Biochemist: What is the target, and how does the starting design sit on it? Here are the sequences.

Target, a CCAAT-binding factor domain-containing protein from Bilateria: MVKFNTAVQALMLLFQVMDSQQTVSDRYYVALYRKLLDPGLSQCSKQGMFLNLLYKSLKVDVVARRVKAFVKRLLQVSCEQGPTFACGALFLVSEVMKSKPGLKLLLQDNEKLSAGGRLVQFLGHCRQM

Starting antibody Fv, numbered sequentially along each chain: VH: EVQLVESGGGLVQPGGSLRLSCAASGFSINDYEMHWVRQAPGKGLEWVGWIYAASGNTDYADSVKGRFTISADTSKNTAYLQMNSLRAEDTAVYYCARYDDGLDYWGQGTLVTVSS VL: DIQMTQSPSSLSASVGDRVTITCRASQDIADFLAWYQQKPGKAPKLLIYSASDLQSGVPSRFSGSGSGTDFTLTISSLQPEDFATYYCQQGLSSPVTFGQGTKVEIK

Predicted starting complex, target first:
Amino acid sequence: MVKFNTAVQALMLLFQVMDSQQTVSDRYYVALYRKLLDPGLSQCSKQGMFLNLLYKSLKVDVVARRVKAFVKRLLQVSCEQGPTFACGALFLVSEVMKSKPGLKLLLQDNEKLSAGGRLVQFLGHCRQM
Amino acid sequence: EVQLVESGGGLVQPGGSLRLSCAASGFSINDYEMHWVRQAPGKGLEWVGWIYAASGNTDYADSVKGRFTISADTSKNTAYLQMNSLRAEDTAVYYCARYDDGLDYWGQGTLVTVSS
Amino acid sequence: DIQMTQSPSSLSASVGDRVTITCRASQDIADFLAWYQQKPGKAPKLLIYSASDLQSGVPSRFSGSGSGTDFTLTISSLQPEDFATYYCQQGLSSPVTFGQGTKVEIK
Repeated sequence: MVKFNTAVQALMLLFQVMDSQQTVSDRYYVALYRKLLDPGLSQCSKQGMFLNLLYKSLKVDVVARRVKAFVKRLLQVSCEQGPTFACGALFLVSEVMKSKPGLKLLLQDNEKLSAGGRLVQFLGHCRQM
Repeated sequence: EVQLVESGGGLVQPGGSLRLSCAASGFSINDYEMHWVRQAPGKGLEWVGWIYAASGNTDYADSVKGRFTISADTSKNTAYLQMNSLRAEDTAVYYCARYDDGLDYWGQGTLVTVSS
Repeated sequence: DIQMTQSPSSLSASVGDRVTITCRASQDIADFLAWYQQKPGKAPKLLIYSASDLQSGVPSRFSGSGSGTDFTLTISSLQPEDFATYYCQQGLSSPVTFGQGTKVEIK
């Protein structure tokens, strides 16, 4: 949807300005979180652009509880998207876990993150890609 | 079994200092934000601050910034609240709590009374 | 700072009643809202996280709804053990803030 893509591009500009000043606001993260939940994501032709923005935004977020919330919701949303988005989301989560301390528990025995085994299926598919 | 036990509360004069401890068991404090929340007698809950031991990041309520310091010793699985320049309005029961989707486990609380 | 305003400050209800408590955030907090129950002399207990998700071990008569600025805690059929004070809490922004509390009393 054109409206979704325009909003993502606006968020990209906002992030660049705020990150250059090292003052990314809580309101930015609310707007980003709402885009993650936006139905327009499934219709978006530039899902990779959104994932890249999400990665950059989470990399600089010092609030661990917020990063965990984004990752949890991203994985839940990914169960409703195609394999390409799911693979990108899993790479994003892997990279966030590497760069930020103490996040390994996000994917361990947490029933809240599982969607009936769909993540296991997507992980298998991603290995072949 | 997850448990949190606060200790170190007591009576102190205005301008004094006190250190509270929060001993955790059943989980590693390195994996969760540890929060301090206080409650003045007959009043509601007031957030004091948090630490994420894995990163060393902290944050504080404006009412305590510059006077209180939160720290953690992961080898003892214990969080600390160092309170300096205490005031009468700091009188409260102090809770520590673990953050996982919300403040899911709390200690029993320890009372701090600041009075001449 | 994000202010959290609960309504009502107190209420009286009978066992079996449906009870509704509201919480309003001064800014959009998406679903970063939790509800707590506190009985006299005890630490708070988490009931609801992420606005609507039920914490493990909490009876299904408790439910939460809302997103953005307006949130509701509902107890579908009040039980004797539910007479307590209830707090909402936003965890999105620093400082973390609680509502002023709602006391639920026996009628």

Structural biologist: Every structure and binding outcome here is a prediction from a modeled interface, not a measurement. The antibody covers a largely helical surface rich in basic residues. Heavy Glu33 forms a salt bridge with target Arg65, and heavy Tyr52 lies against target Ala64 and the loop around Gly102. The light chain meets the helix bearing target Asp26, Val30, Tyr33 and Arg34.

Biochemist: What does heavy Ser28Asn do?

Structural biologist: Predicted binding is essentially unchanged. Neither side chain at this CDR-H1 position keeps contact with the target, so the starting design remains the running best.

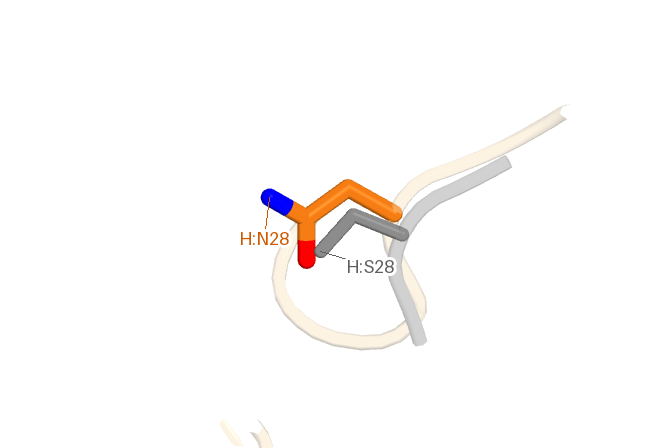
Heavy Ser28Asn, with no target residue near enough to draw; close-ups show the old side chain in gray, the new in orange and target residues in blue. The close-ups each come from a single predicted structure, whose polar contacts are dashed; the text goes by what most predictions agree on, which may be fewer bonds.

Biochemist: And light Ile29Val?

Structural biologist: It makes no real difference to predicted binding and is not kept. Neither residue holds a target contact from this CDR-L1 position. Elsewhere, light Leu92 gains packing with target Arg66 while contacts with target Lys112 drop away.

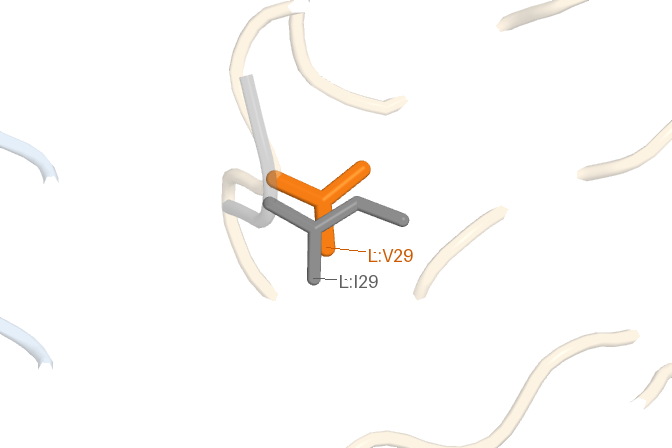
Light Ile29Val, with no target residue within drawing range.

Biochemist: How about light Gln27Leu?

Structural biologist: Predicted binding stays level, so the running best stands. Glutamine and leucine both only graze target Arg27 from CDR-L1, probably too lightly for polarity to matter.

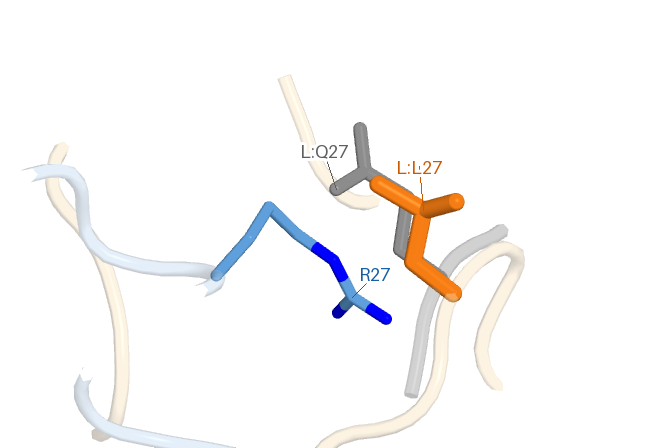
Light Gln27Leu beside target Arg27.

Biochemist: What about heavy Asn30Ser with light Gly91Gln?

Structural biologist: The pair leaves predicted binding about the same and is set aside. Heavy position 30, in CDR-H1, skims target Gly102 either way. Light position 91, in CDR-L3, hydrogen-bonds to target Arg65 through its backbone, which glutamine supplies just as glycine does.

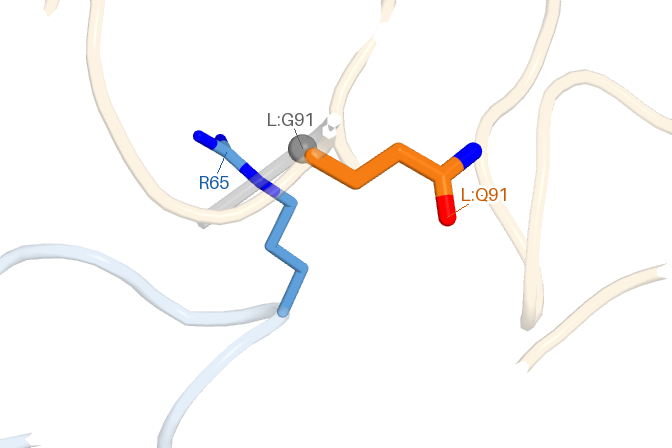
Light Gly91Gln with target Arg65.

Biochemist: What happens with heavy Tyr52Ile and Ala54Glu, both in CDR-H2?

Structural biologist: Predicted binding is far weaker, and the variant is dropped. Isoleucine still touches target Ala64, but loses tyrosine's packing against target Gly102 and its hydrogen bonds to the backbone of Pro101 and Gly102. Glutamate, like alanine, rests against target Pro101. Losing the tyrosine's reach and hydroxyl is a plausible cause, though the new charge may contribute.

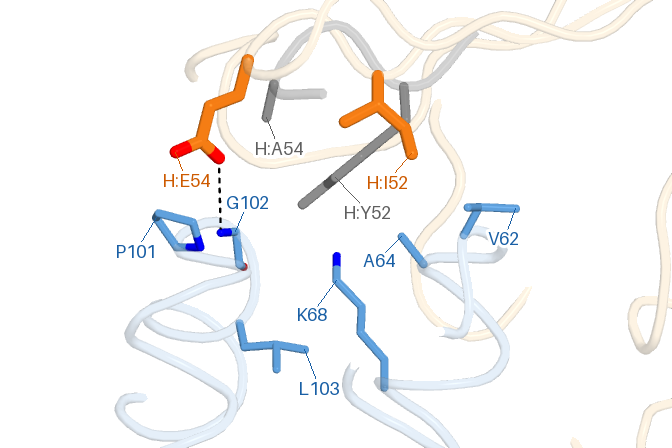
Heavy Tyr52Ile and Ala54Glu near target Ala64, Pro101 and Gly102.

Biochemist: And heavy Tyr99Glu with Asp101Ser, in CDR-H3?

Structural biologist: There is little change in predicted binding, and neither is kept. Glutamate lies against target Arg65 as tyrosine does. Serine gives up the aspartate's salt bridges with target Lys72 and Lys112, merely brushing Lys72. Those bridges may be worth little, unless the glutamate compensates.

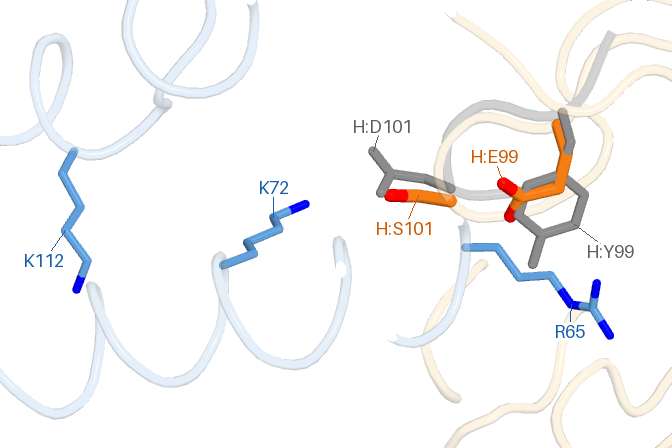
Heavy Tyr99Glu and Asp101Ser with target Arg65, Lys72 and Lys112.

Biochemist: What comes of heavy Glu33Thr with light Ala30Glu?

Structural biologist: This variant is predicted to bind much more weakly and is discarded. In the running best, heavy Glu33 in CDR-H1 pairs with target Arg65 and hydrogen-bonds to the backbone of Ala64 and Arg65, while light Ala30 in CDR-L1 touches target Tyr33. The variant has no reliable placement, so its contacts are unknown. Short, neutral threonine cannot form that salt bridge, but either mutation could be responsible.

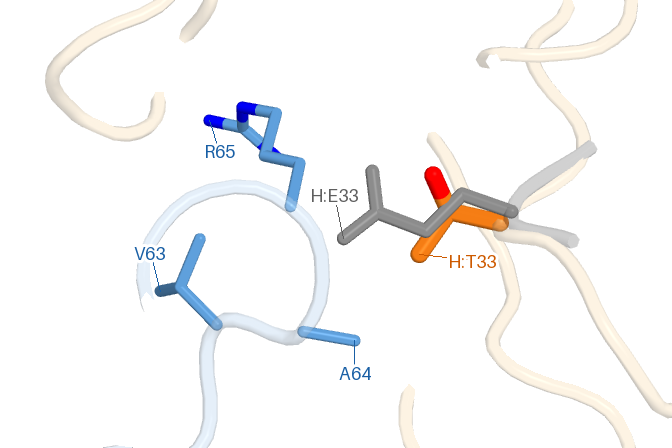
Heavy Glu33Thr laid onto the earlier design's pose, with target Val63, Ala64 and Arg65.

Biochemist: And heavy Glu33Tyr with heavy Ala54His?

Structural biologist: Predicted binding is far weaker, so the running best stays. The prediction settles on no trustworthy arrangement. Tyrosine removes the charge facing target Arg65, and histidine adds bulk where alanine meets target Pro101; this pair cannot separate those effects.

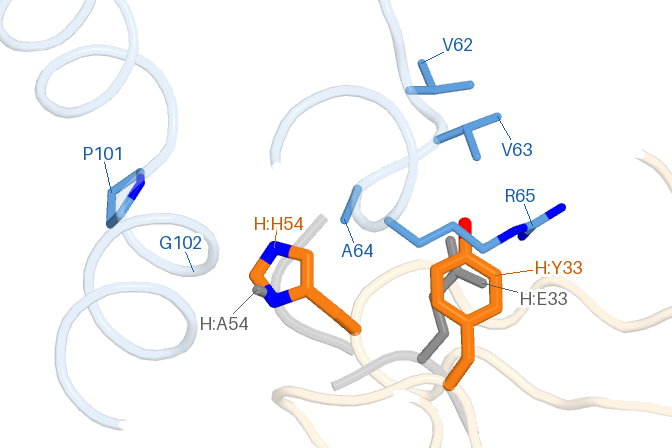
Heavy Glu33Tyr and Ala54His near target Ala64, Arg65, Pro101 and Gly102.

Biochemist: What about light Ala30Ile with light Ser93Asp?

Structural biologist: Predicted binding is stronger, and this becomes the running best. Where alanine touches only target Tyr33, isoleucine spans Val30, Tyr33 and Arg34, a helical patch that seems to suit a larger hydrophobic side chain. In CDR-L3, aspartate trades serine's hydrogen bond to target Asp26 for a salt bridge with target Arg27, despite the like charge of Asp26 nearby. Light Asp31 loses its hold on target Tyr33. Either mutation, or both, could supply the gain.

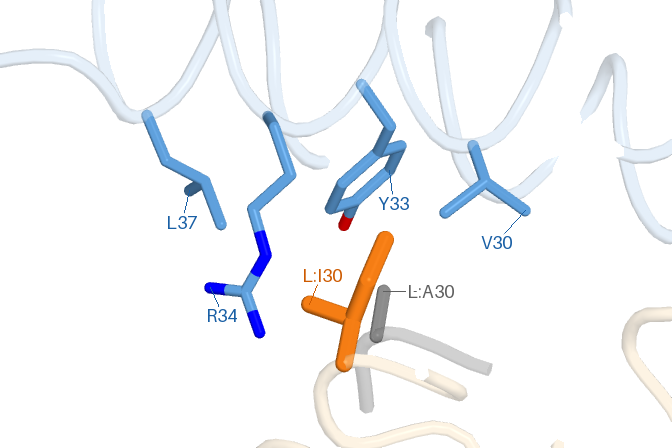
Light Ala30Ile with target Val30, Tyr33, Arg34 and Leu37.

Biochemist: How do light Asp28Glu and Phe32Met fare in CDR-L1?

Structural biologist: They give weaker predicted binding and are not carried forward. Glutamate preserves the salt bridge to target Arg34 and the backbone hydrogen bond to target Arg27. Methionine keeps phenylalanine's contact with target Ala69 but loses Tyr33. That suggests the aromatic packing matters, although the longer acid could also cost something.

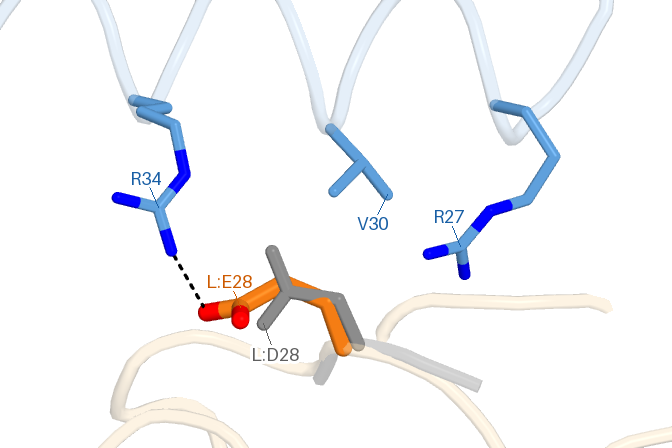
Light Asp28Glu with target Arg27, Val30 and Arg34.

Biochemist: And heavy Tyr99Gln with light Ile30Gly?

Structural biologist: The variant is dropped, with much weaker predicted binding. Glutamine still lies along target Arg65, but glycine loses target Tyr33 and scarcely reaches Val30 and Arg34. Stripping away the isoleucine's packing is the likelier cause, and glycine may loosen the loop too, though the mutation is not isolated.

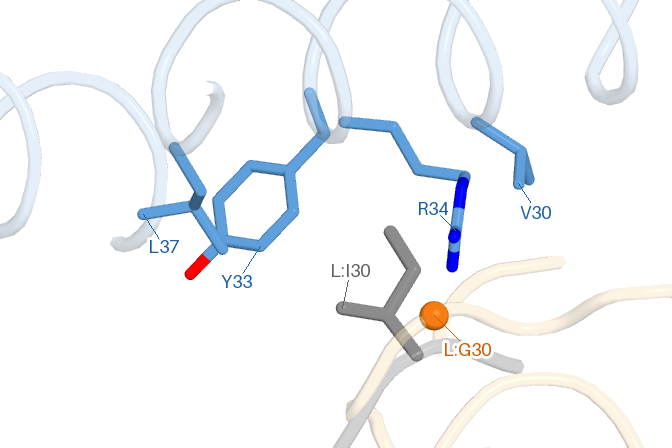
Light Ile30Gly with target Val30, Tyr33, Arg34 and Leu37.

Biochemist: What does heavy Tyr99Val with light Ser94Asn do?

Structural biologist: Predicted binding holds steady, and the running best is unchanged. Valine maintains the contact with target Arg65. In CDR-L3, asparagine retains serine's backbone hydrogen bond to target Asp26 and adds a hydrogen bond to Arg65, without evident benefit.

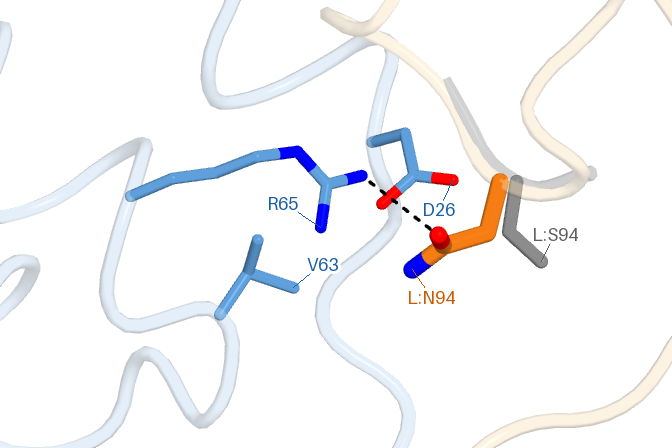
Light Ser94Asn with target Asp26, Val63 and Arg65.

Biochemist: And light Pro95Arg?

Structural biologist: This mutation gives stronger predicted binding and joins light Ile30 and Asp93 in the running best. Neither proline nor arginine keeps a target contact, so direct contacts do not explain it. Nearby, the backbones of light Leu92 and Asp93 gain hydrogen bonds to target Arg66 and Arg65 respectively, and light Asp28 meets target Val30. Removing proline's constraint may let CDR-L3 settle better, though the Leu92 bond also appears in variants that do not improve.

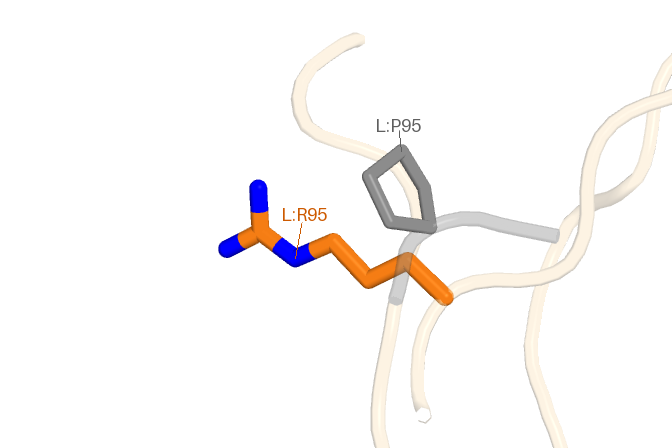
Light Pro95Arg, with no target residue close enough to show.

Biochemist: How about heavy Asn30Ser with heavy Tyr99Asn?

Structural biologist: No appreciable shift in predicted binding follows, and neither is adopted. Position 30 still just grazes target Gly102, and asparagine replaces tyrosine against target Arg65. That contact apparently needs no aromatic ring.

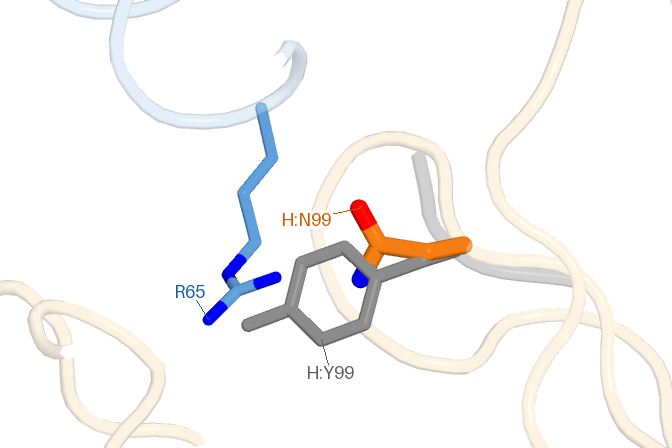
Heavy Tyr99Asn with target Arg65.

Biochemist: And heavy Asp101Tyr with light Ser94Val?

Structural biologist: Predicted binding is comparable, so the running best stands. Tyrosine exchanges the salt bridge with target Lys72 for packing against Lys68 and Lys72, while heavy Asp100 picks up a salt bridge with target Lys68. Valine keeps the backbone hydrogen bonds to target Asp26 and Arg65 and adds contact with Val63. Gains and losses may cancel.

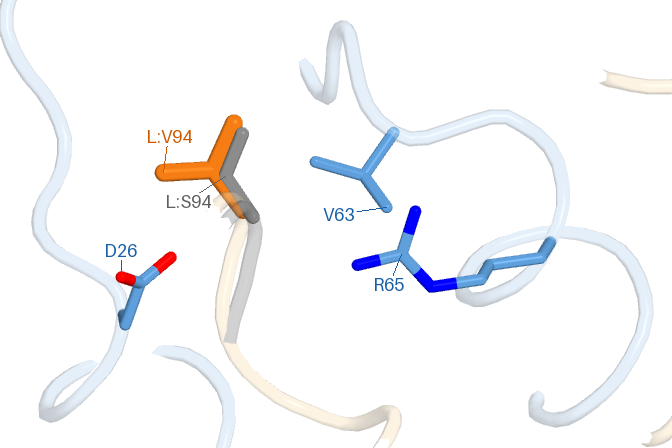
Light Ser94Val with target Asp26, Val63 and Arg65.

Biochemist: What about heavy Glu33Tyr alone?

Structural biologist: Predicted binding is far weaker, and the mutation is rejected. No dependable pose emerges, and this time a single mutation is enough. Every variant lacking heavy Glu33 behaves this way, whether the replacement is small or large, which suggests its salt bridge to target Arg65 and its hydrogen bonds to the target backbone anchor the complex.

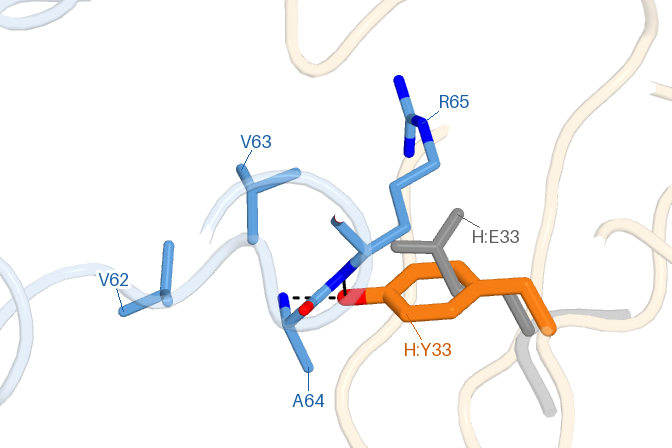
Heavy Glu33Tyr with target Val62, Val63, Ala64 and Arg65.

Biochemist: Which design is best overall?

Structural biologist: The one carrying light Ala30Ile, Ser93Asp and Pro95Arg. Its predicted binding is far stronger than the starting design's, and its interface is modeled with confidence.

Final sequence: VH: EVQLVESGGGLVQPGGSLRLSCAASGFSINDYEMHWVRQAPGKGLEWVGWIYAASGNTDYADSVKGRFTISADTSKNTAYLQMNSLRAEDTAVYYCARYDDGLDYWGQGTLVTVSS VL: DIQMTQSPSSLSASVGDRVTITCRASQDIIDFLAWYQQKPGKAPKLLIYSASDLQSGVPSRFSGSGSGTDFTLTISSLQPEDFATYYCQQGLDSRVTFGQGTKVEIK

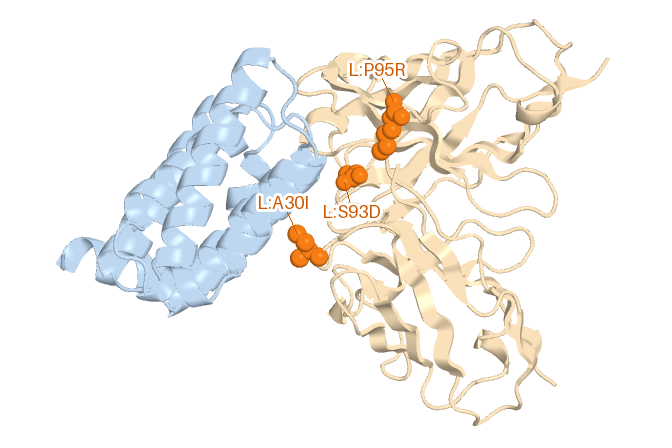
The whole final complex, with the target in pale blue, the binder in pale orange and side chains that differ from the start as orange spheres.

Biochemist: So what does this target want from a binder?

Structural biologist: The predictions most clearly favor glutamate at heavy 33, facing target Arg65. On evidence from paired mutations, they also favor tyrosine at heavy 52 against the target's Pro101–Gly102 loop, a sizable hydrophobic residue at light 30 across target Val30, Tyr33 and Arg34, and an aromatic ring at light 32 beside target Tyr33. Acids at light 28, 31 and 93 complement target Arg34, Arg73 and Arg27, though their individual worth is untested. Arginine is preferred to proline at light 95, probably for the loop's shape.

Heavy 99, heavy 101 and light 94 appear tolerant, and peripheral swaps at heavy 28, heavy 30 and light 27 offer little. The predictions argue against replacing heavy Glu33 and, less directly, against shrinking light 30, removing the rings at heavy 52 and light 32, or putting larger polar residues at heavy 54.